# Side-chain swaps in a nanobody against ribosomal protein uS8c

The starting design is a nanobody (VHH) modelled against uS8c, a small ribosomal subunit protein from taro, Colocasia esculenta. All structures and binding outcomes here come from computation, not measurement.

Target sequence: MVRVSVLNDALKSMYNAEKRGKRQVLIRPSSKVIIKFLLVMQKHGYIGEFEYVDDHRAGKIVVELNGRLNKCGVISPRFDVGVKDIESWTERLLPSRQFGYIVLTTSAGIMDHEEARRKNVGGKVLGFFY

Starting nanobody: EVQLVESGGGLVQPGGSLRLSCAASGYTSNIFIMGWYRQAPGKGREFVAAILDNGNTYYADSVKGRFTISRDNSKNTVYLQMNSLRAEDTAVYYCAALVTGYDVDWYWGQGTQVTVSS

Predicted complex (target, then binder):
Amino acid sequence: MVRVSVLNDALKSMYNAEKRGKRQVLIRPSSKVIIKFLLVMQKHGYIGEFEYVDDHRAGKIVVELNGRLNKCGVISPRFDVGVKDIESWTERLLPSRQFGYIVLTTSAGIMDHEEARRKNVGGKVLGFFY
Amino acid sequence: EVQLVESGGGLVQPGGSLRLSCAASGYTSNIFIMGWYRQAPGKGREFVAAILDNGNTYYADSVKGRFTISRDNSKNTVYLQMNSLRAEDTAVYYCAALVTGYDVDWYWGQGTQVTVSS
């Protein structure tokens, strides 16, 4: 069996729940990377509120869905992307220049591609949503 | 909507070479990334090499300098030239493609066995 990242499982669960019209989705286990990814999605209005629930194990996250999420996914491996490469990745991965975000892990933290450009930092691609 | 078929696996002695091929068919115009991943018994699937549609290549540290990924640009076929093979290279090698456009999703081949043994 291929070991699947917990982030990939979380994003698949969110996509499947949104596609089915669910108002909430349960993500387990939680992780710092998942929470930071969710914060980027929430900042741009693609999900509603979410809440960490301590289950005395790896934790759970309940996420409110608002019908705005069309797709999300992980890019594996986490390819290195320099600041000058960000535009080409957005052109190939996102449906348009005005919609969607690539999420990067950088030396300055986990952020969307627009913030990475503003801060003039590159990083590694985690995934995308739109 | 994309089908990937690997070939070229086999049994080879340490230090030997193999060339893997992966042919993509179906709706192939939106392939952004093609690459190779491998899985040894009892282990997770690990990245080996990838080539993007602009020709940029990427390699796992464990294979740099020994493996070369290439692509026939007009035929949607990707190759993995594996030189200086070692016992730790023994695995099932899977071709994978990230297809973009209307929906973004990964497609996987069925795998081809590579065994490096004396």

Numbering runs sequentially along each chain, not by an antibody scheme. The binder's CDR1 lies against a target helix, with F32 on W89 and R92, while I33 spans W89 and the loop residue F79. In CDR2, A50 and Y58 also meet target F79, L52 rests on W89, and D53 forms a salt bridge with R92. In CDR3, T100 hydrogen-bonds to the backbone of target R92, and V104 sits against L93, F128 and Y130. Framework residues Y37 and F47 cover target P77.

Each mutant is built on, and compared with, the best design so far, called the incumbent.

## L98→F

Swapping L98→F in CDR3 leaves predicted binding about the same. The leucine only grazes target I75 and L93, whereas the phenylalanine lies against both and reaches F128. Elsewhere, binder Y37 slips off target P77, and binder Q39 loses a hydrogen bond to the backbone of target M1. These losses may offset the extra hydrophobic contact. The starting design remains the incumbent.

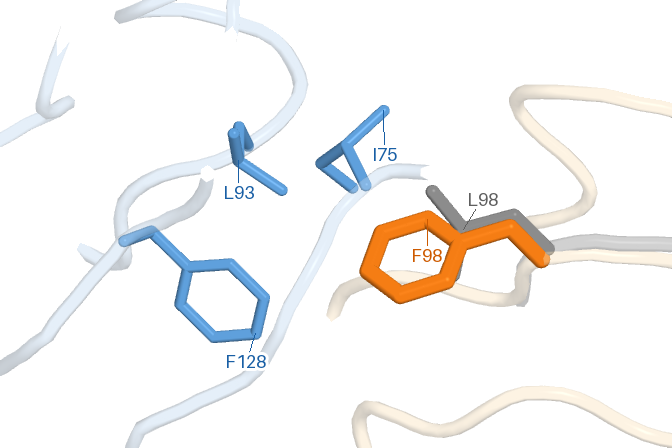
L98→F beside target I75, L93 and F128, with the old side chain gray, the new one orange and target residues blue. Only one of the repeated predictions is pictured each time, with dashes for its possible hydrogen bonds; a bond that most other predictions lack is treated as absent in the text.

## A50→M

The CDR2 mutant A50→M is predicted to bind more weakly. Methionine touches target F79, as alanine already does, and binder Y37 loses contact with target P77. The longer chain finds no new partner and may crowd its neighbors, so A50 stays.

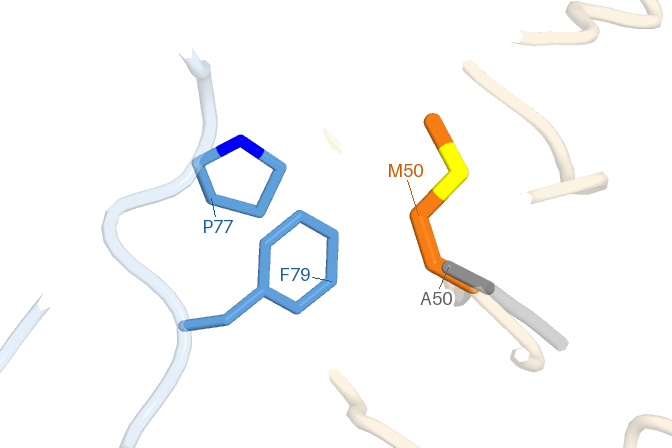
A50→M with target P77 and F79.

## L98→P

With L98→P, predicted binding is far weaker. The leucine's contact with target I75 and L93 is light, yet the mutant cannot be placed on the target with confidence. Proline restricts the backbone and lacks an amide hydrogen, so it may distort the base of CDR3. The swap is dropped.

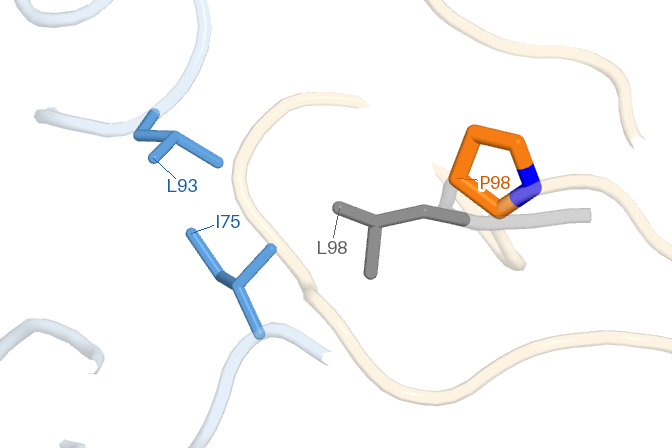
L98→P with target I75 and L93.

## I33→L and V104→P

Together, I33→L in CDR1 and V104→P in CDR3 are predicted to bind much worse. L33 keeps target F79 but loses W89. P104 holds on to target F128 and Y130, but gives up L93 and the valine's backbone hydrogen bond to K71. Binder Q39 also loses its bond to target M1. Proline's inability to donate a backbone hydrogen bond could matter, but the pair does not separate the two effects. Neither swap is kept.

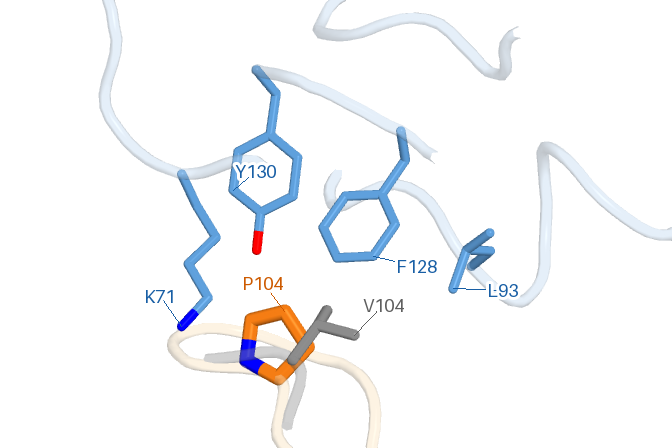
V104→P with target K71, L93, F128 and Y130.

## N56→Q

N56→Q in CDR2 is predicted to bind more tightly. The asparagine has no stable partner, and the longer glutamine just brushes target D85. Nearby, binder Y58 gains a hydrogen bond to the backbone of target D80, while the bond from binder Q39 to target M1 disappears. The benefit may be indirect, through the way CDR2 settles against the target loop. This mutant becomes the incumbent.

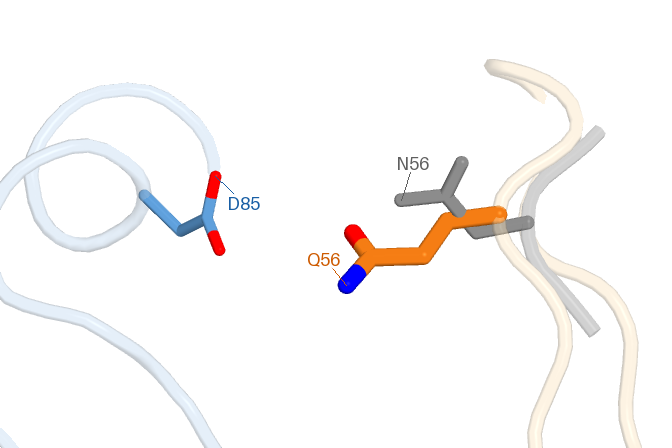
N56→Q near target D85.

## F32→Y and I33→M

The CDR1 pair F32→Y and I33→M is far inferior by the score. Tyrosine still lies against target W89 and R92, while methionine keeps F79 but not W89. An added hydroxyl and a more flexible neighbor could each disturb the fit against the helix, though the contacts change little for so large a drop. Both swaps are discarded.

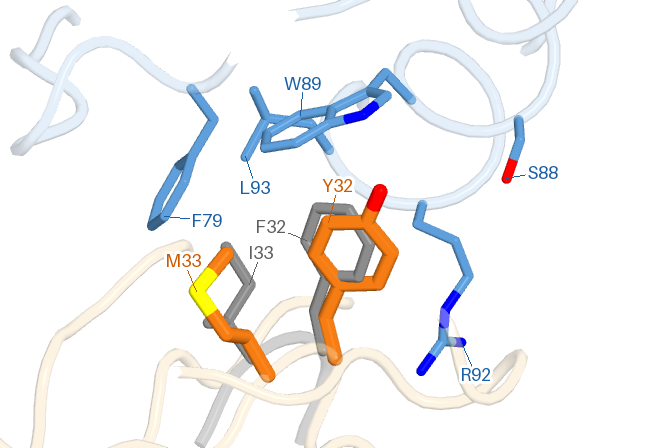
F32→Y and I33→M with target F79, S88, W89, R92 and L93.

## T100→D

T100→D in CDR3 is computed to be highly unfavorable. The threonine hydrogen-bonds to the backbone of target R92 and nestles against R92 and L93; with aspartate, no reliable pose emerges. An acid near an arginine can look attractive, but aspartate lacks both threonine's donor hydroxyl and its methyl group, and its charge is probably costly beside a leucine. T100 is retained.

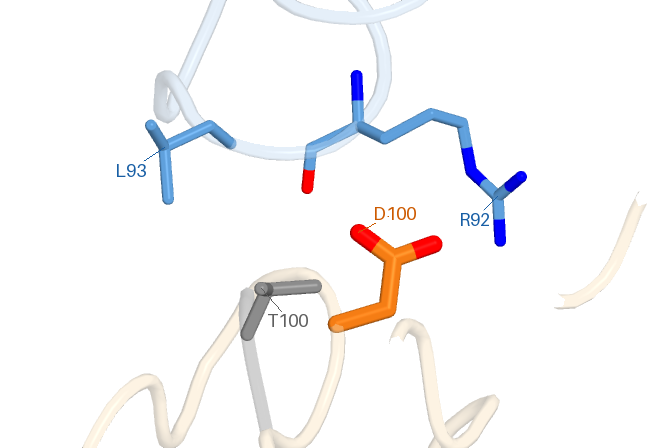
T100→D, with the mutant laid onto the earlier design's pose, beside target R92 and L93.

## F32→W and L98→V

Combining F32→W with L98→V makes predicted binding much weaker. Tryptophan adds target L93 to its contacts with W89 and R92, while valine no longer reaches I75 or L93 steadily. Binder I33, Y37 and D53 lose their packing against target W89, P77 and R92, respectively. The bigger ring may displace its neighbors, or the shorter chain may leave a gap. The incumbent is unchanged.

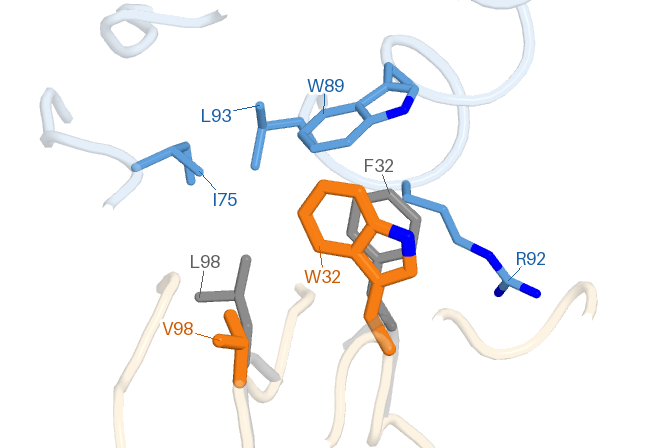
F32→W and L98→V with target I75, W89, R92 and L93.

## Y58→M

The CDR2 swap Y58→M is predicted to bind better. Tyrosine rests on target F79 and D80 and hydrogen-bonds to the D80 backbone. Methionine gives up D80 and lies across P77 and F79.

The surroundings rearrange too. Binder F32 gains target L93, A50 gains P77 and L52 gains F79, while binder I33, Y37 and F47 lose W89, P77 and F79, respectively. A flexible, nonpolar chain seems to suit the proline and phenylalanine rings well enough to outweigh a lost hydrogen bond. The incumbent now carries Q56 and M58.

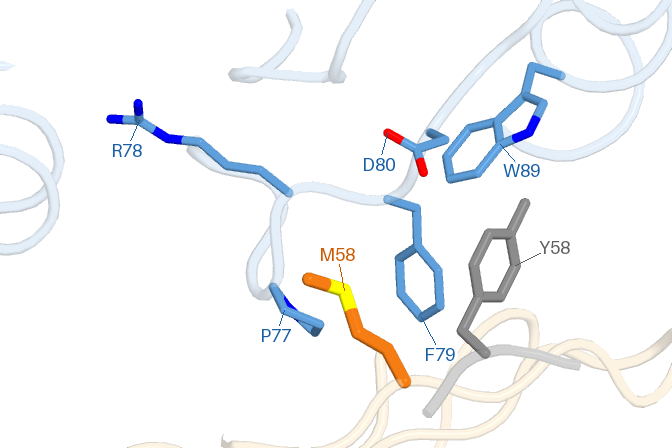
Y58→M with target P77, R78, F79, D80 and W89.

## L52→F

For L52→F in CDR2, predicted binding is much weaker. Both side chains touch target F79 and W89, but binder A50 and M58 now lose target P77, and binder D103 loses its hydrogen bond to target Y130. New contacts appear, from binder Y37 to P77, from F47 to F79, and through a backbone hydrogen bond from Y102 to Y130, without making up the difference. The rigid ring may be too bulky between the target's aromatics. Leucine stays.

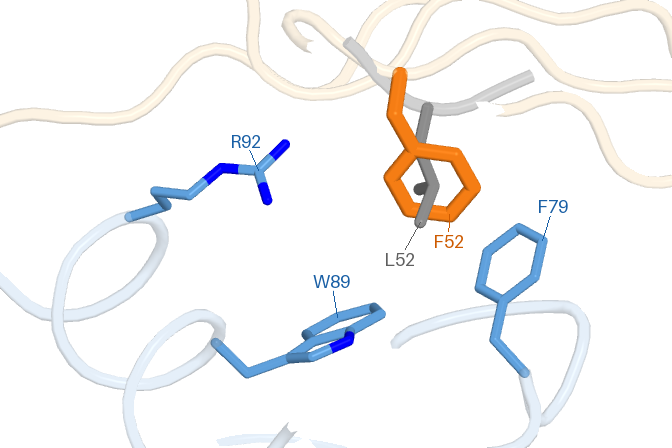
L52→F with target F79, W89 and R92.

## D105→Q

D105→Q in CDR3 is roughly level with the incumbent by the score. Aspartate's salt bridge with target K71 becomes a hydrogen bond to the same lysine, suggesting that a neutral polar partner is enough here. With no gain, D105 remains.

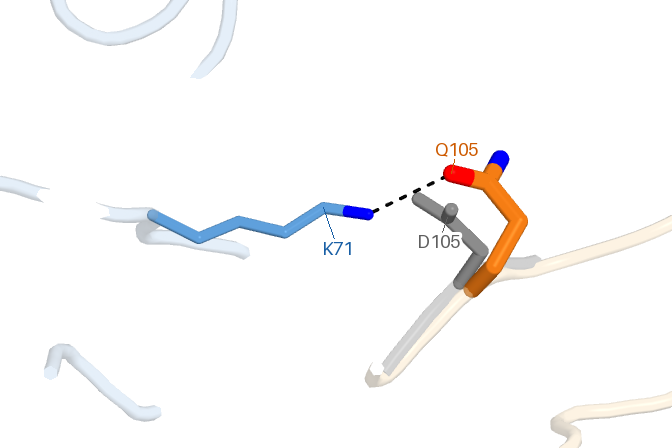
D105→Q with target K71.

## F32→Y

On its own, F32→Y is predicted to bind far more weakly. The ring still meets target W89, R92 and L93. However, binder T100 loses both its hydrogen bond to the R92 backbone and its contact with L93, and binder D103 loses its bond to target Y130. A single hydroxyl thus appears to unsettle CDR3, and it may have contributed to the earlier result with I33→M. Phenylalanine is kept.

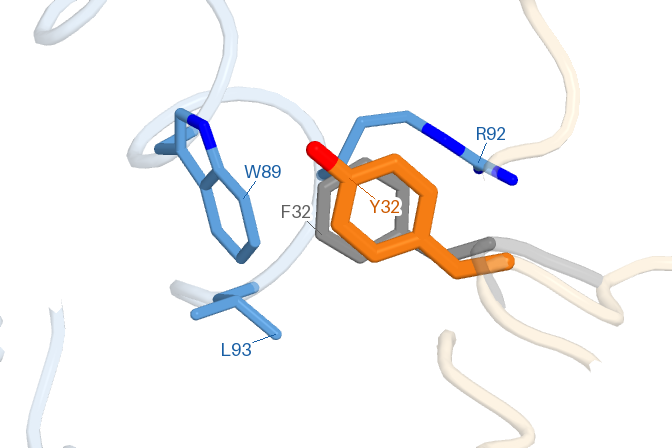
F32→Y with target W89, R92 and L93.

## I33→L and D103→S

The pairing of I33→L in CDR1 with D103→S in CDR3 is superior by the score. Leucine rests on target F79, like the isoleucine it replaces. Serine surrenders a salt bridge with target K71 and a hydrogen bond to Y130, and only skims P95 and Y130. Binder N54 gains contact with target R92, while binder W106 loses its packing against target S76.

The contacts do not readily explain the gain, and neither swap can claim it alone. Leucine is evidently acceptable at position 33 in this setting, which casts suspicion on the proline in the earlier pair with V104→P. Both swaps join the incumbent.

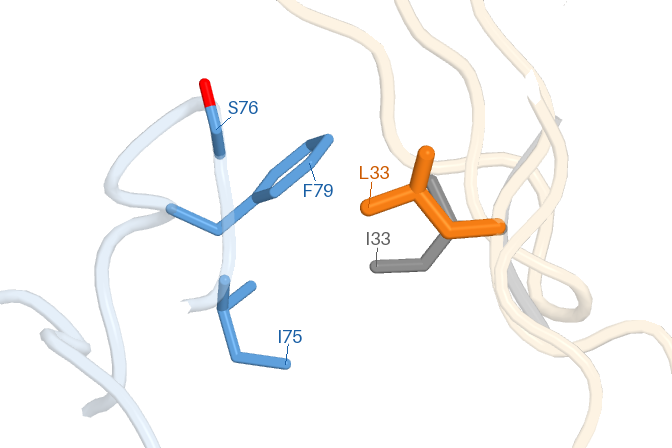
I33→L with target I75, S76 and F79.

## F32→Y and V104→I

F32→Y together with V104→I is computed to be strongly unfavorable. The pose shifts, and tyrosine gains a hydrogen bond to target W89 but loses L93. Isoleucine preserves the backbone hydrogen bonds to target K71 and Y130 and the contacts with L93, F128 and Y130, trading P95 for L94. Binder N54 leaves target R92. Since F32→Y alone already causes a large predicted drop, this says little about isoleucine. Neither swap is adopted.

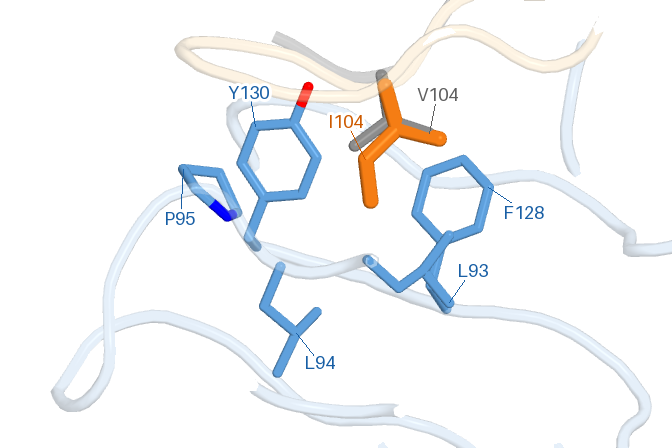
V104→I with target L93, L94, P95, F128 and Y130.

## D105→Y

The mutant D105→Y is predicted to bind worse. Tyrosine lies against target K71 and hydrogen-bonds to target Y15, but the salt bridge is gone, as is the backbone hydrogen bond between binder V104 and K71. Glutamine is tolerated here without a charge, so the ring's bulk and the disturbed backbone contact are the likelier causes. Aspartate stays.

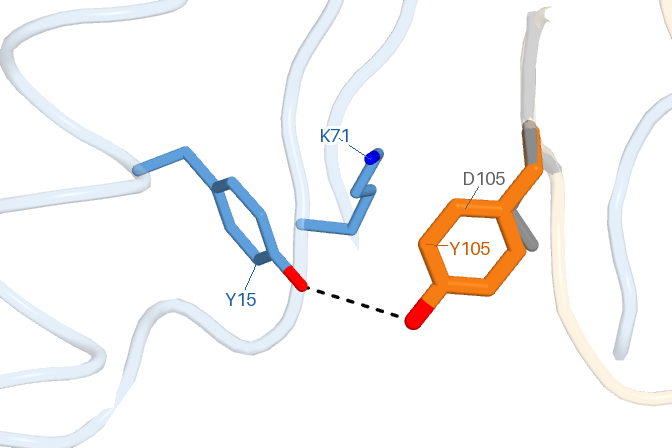
D105→Y with target Y15 and K71.

## F32→L and I51→L

With F32→L in CDR1 and I51→L in CDR2, predicted binding is weaker. L32 keeps target R92 and L93 but no longer reaches W89. Position 51 loses its faint touch on target F79, and binder N54 comes away from R92. Losing the aromatic contact with W89 is a plausible cause, although I51→L may share the responsibility. The pair is set aside.

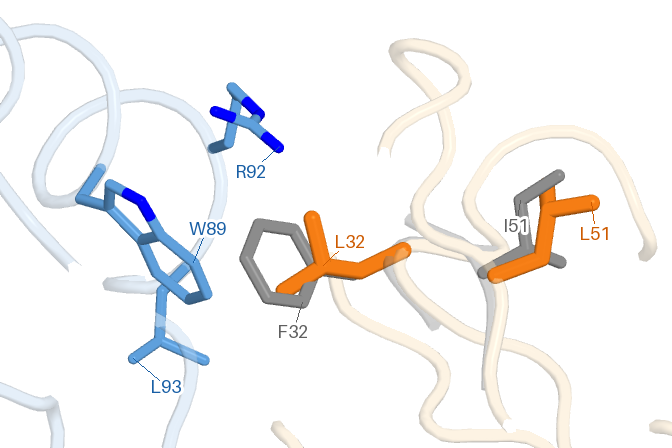
F32→L and I51→L with target W89, R92 and L93.

## L33→Q

L33→Q in CDR1 is inferior by the score. Glutamine maintains the contact with target F79 and adds a hydrogen bond to the backbone of target S76. That bond probably fails to repay the cost of placing a polar amide where leucine or isoleucine offers a nonpolar surface. L33 is retained.

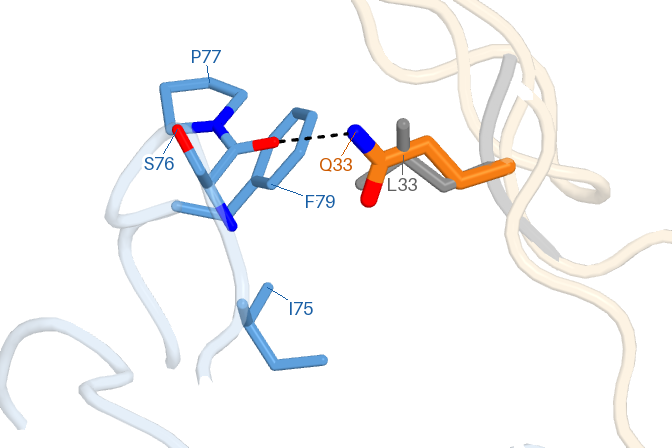
L33→Q with target I75, S76, P77 and F79.

## The final design

The best design carries I33→L, N56→Q, Y58→M and D103→S. It is predicted to bind far more tightly than the start, and its interface is modelled with confidence.

Final nanobody: EVQLVESGGGLVQPGGSLRLSCAASGYTSNIFLMGWYRQAPGKGREFVAAILDNGQTMYADSVKGRFTISRDNSKNTVYLQMNSLRAEDTAVYYCAALVTGYSVDWYWGQGTQVTVSS

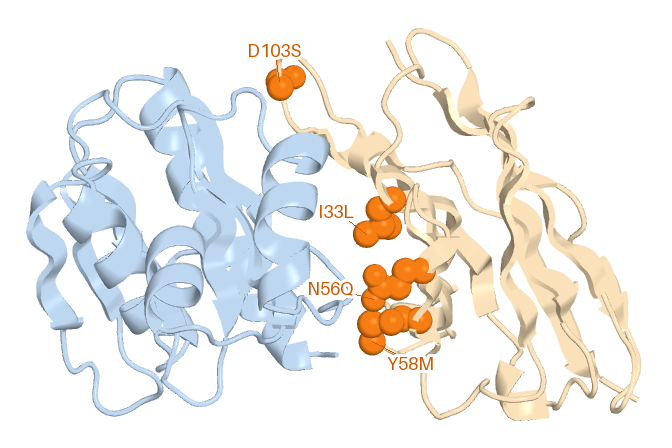
The final complex, with the target pale blue, the binder pale orange and side chains that differ from the start as orange spheres.

## What this target wants from a binder

At the target loop bearing P77 and F79, the predictions favor nonpolar side chains of modest size: leucine at binder positions 33 and 52, alanine at 50 and methionine at 58. Binder Q56 also rests on F79 in the final model, while framework F47 covers P77 and Y37 bonds to the S76 backbone. More bulk at 50 or 52, or an amide at 33, is disfavored.

At the target helix bearing W89, R92 and L93, they favor binder F32, with T100 bonding to the R92 backbone and D53 pairing with its charge. Tyrosine at 32 and aspartate at 100 are each strongly disfavored. Tryptophan and leucine at 32 also fare worse, though only tested alongside other swaps.

Along the target strands, the favored design has binder V104 against F128 and Y130, with backbone hydrogen bonds to K71 and Y130, and W106 bonded to the V74 backbone. Position 105 accepts aspartate or glutamine opposite target K71 more readily than tyrosine, and 103 need not be acidic when paired with L33. Position 98 takes leucine or phenylalanine, but proline is best avoided there and probably at 104. Throughout, the predictions favor swaps that fit the surrounding interface, and an added hydrogen bond or larger ring does not by itself ensure that.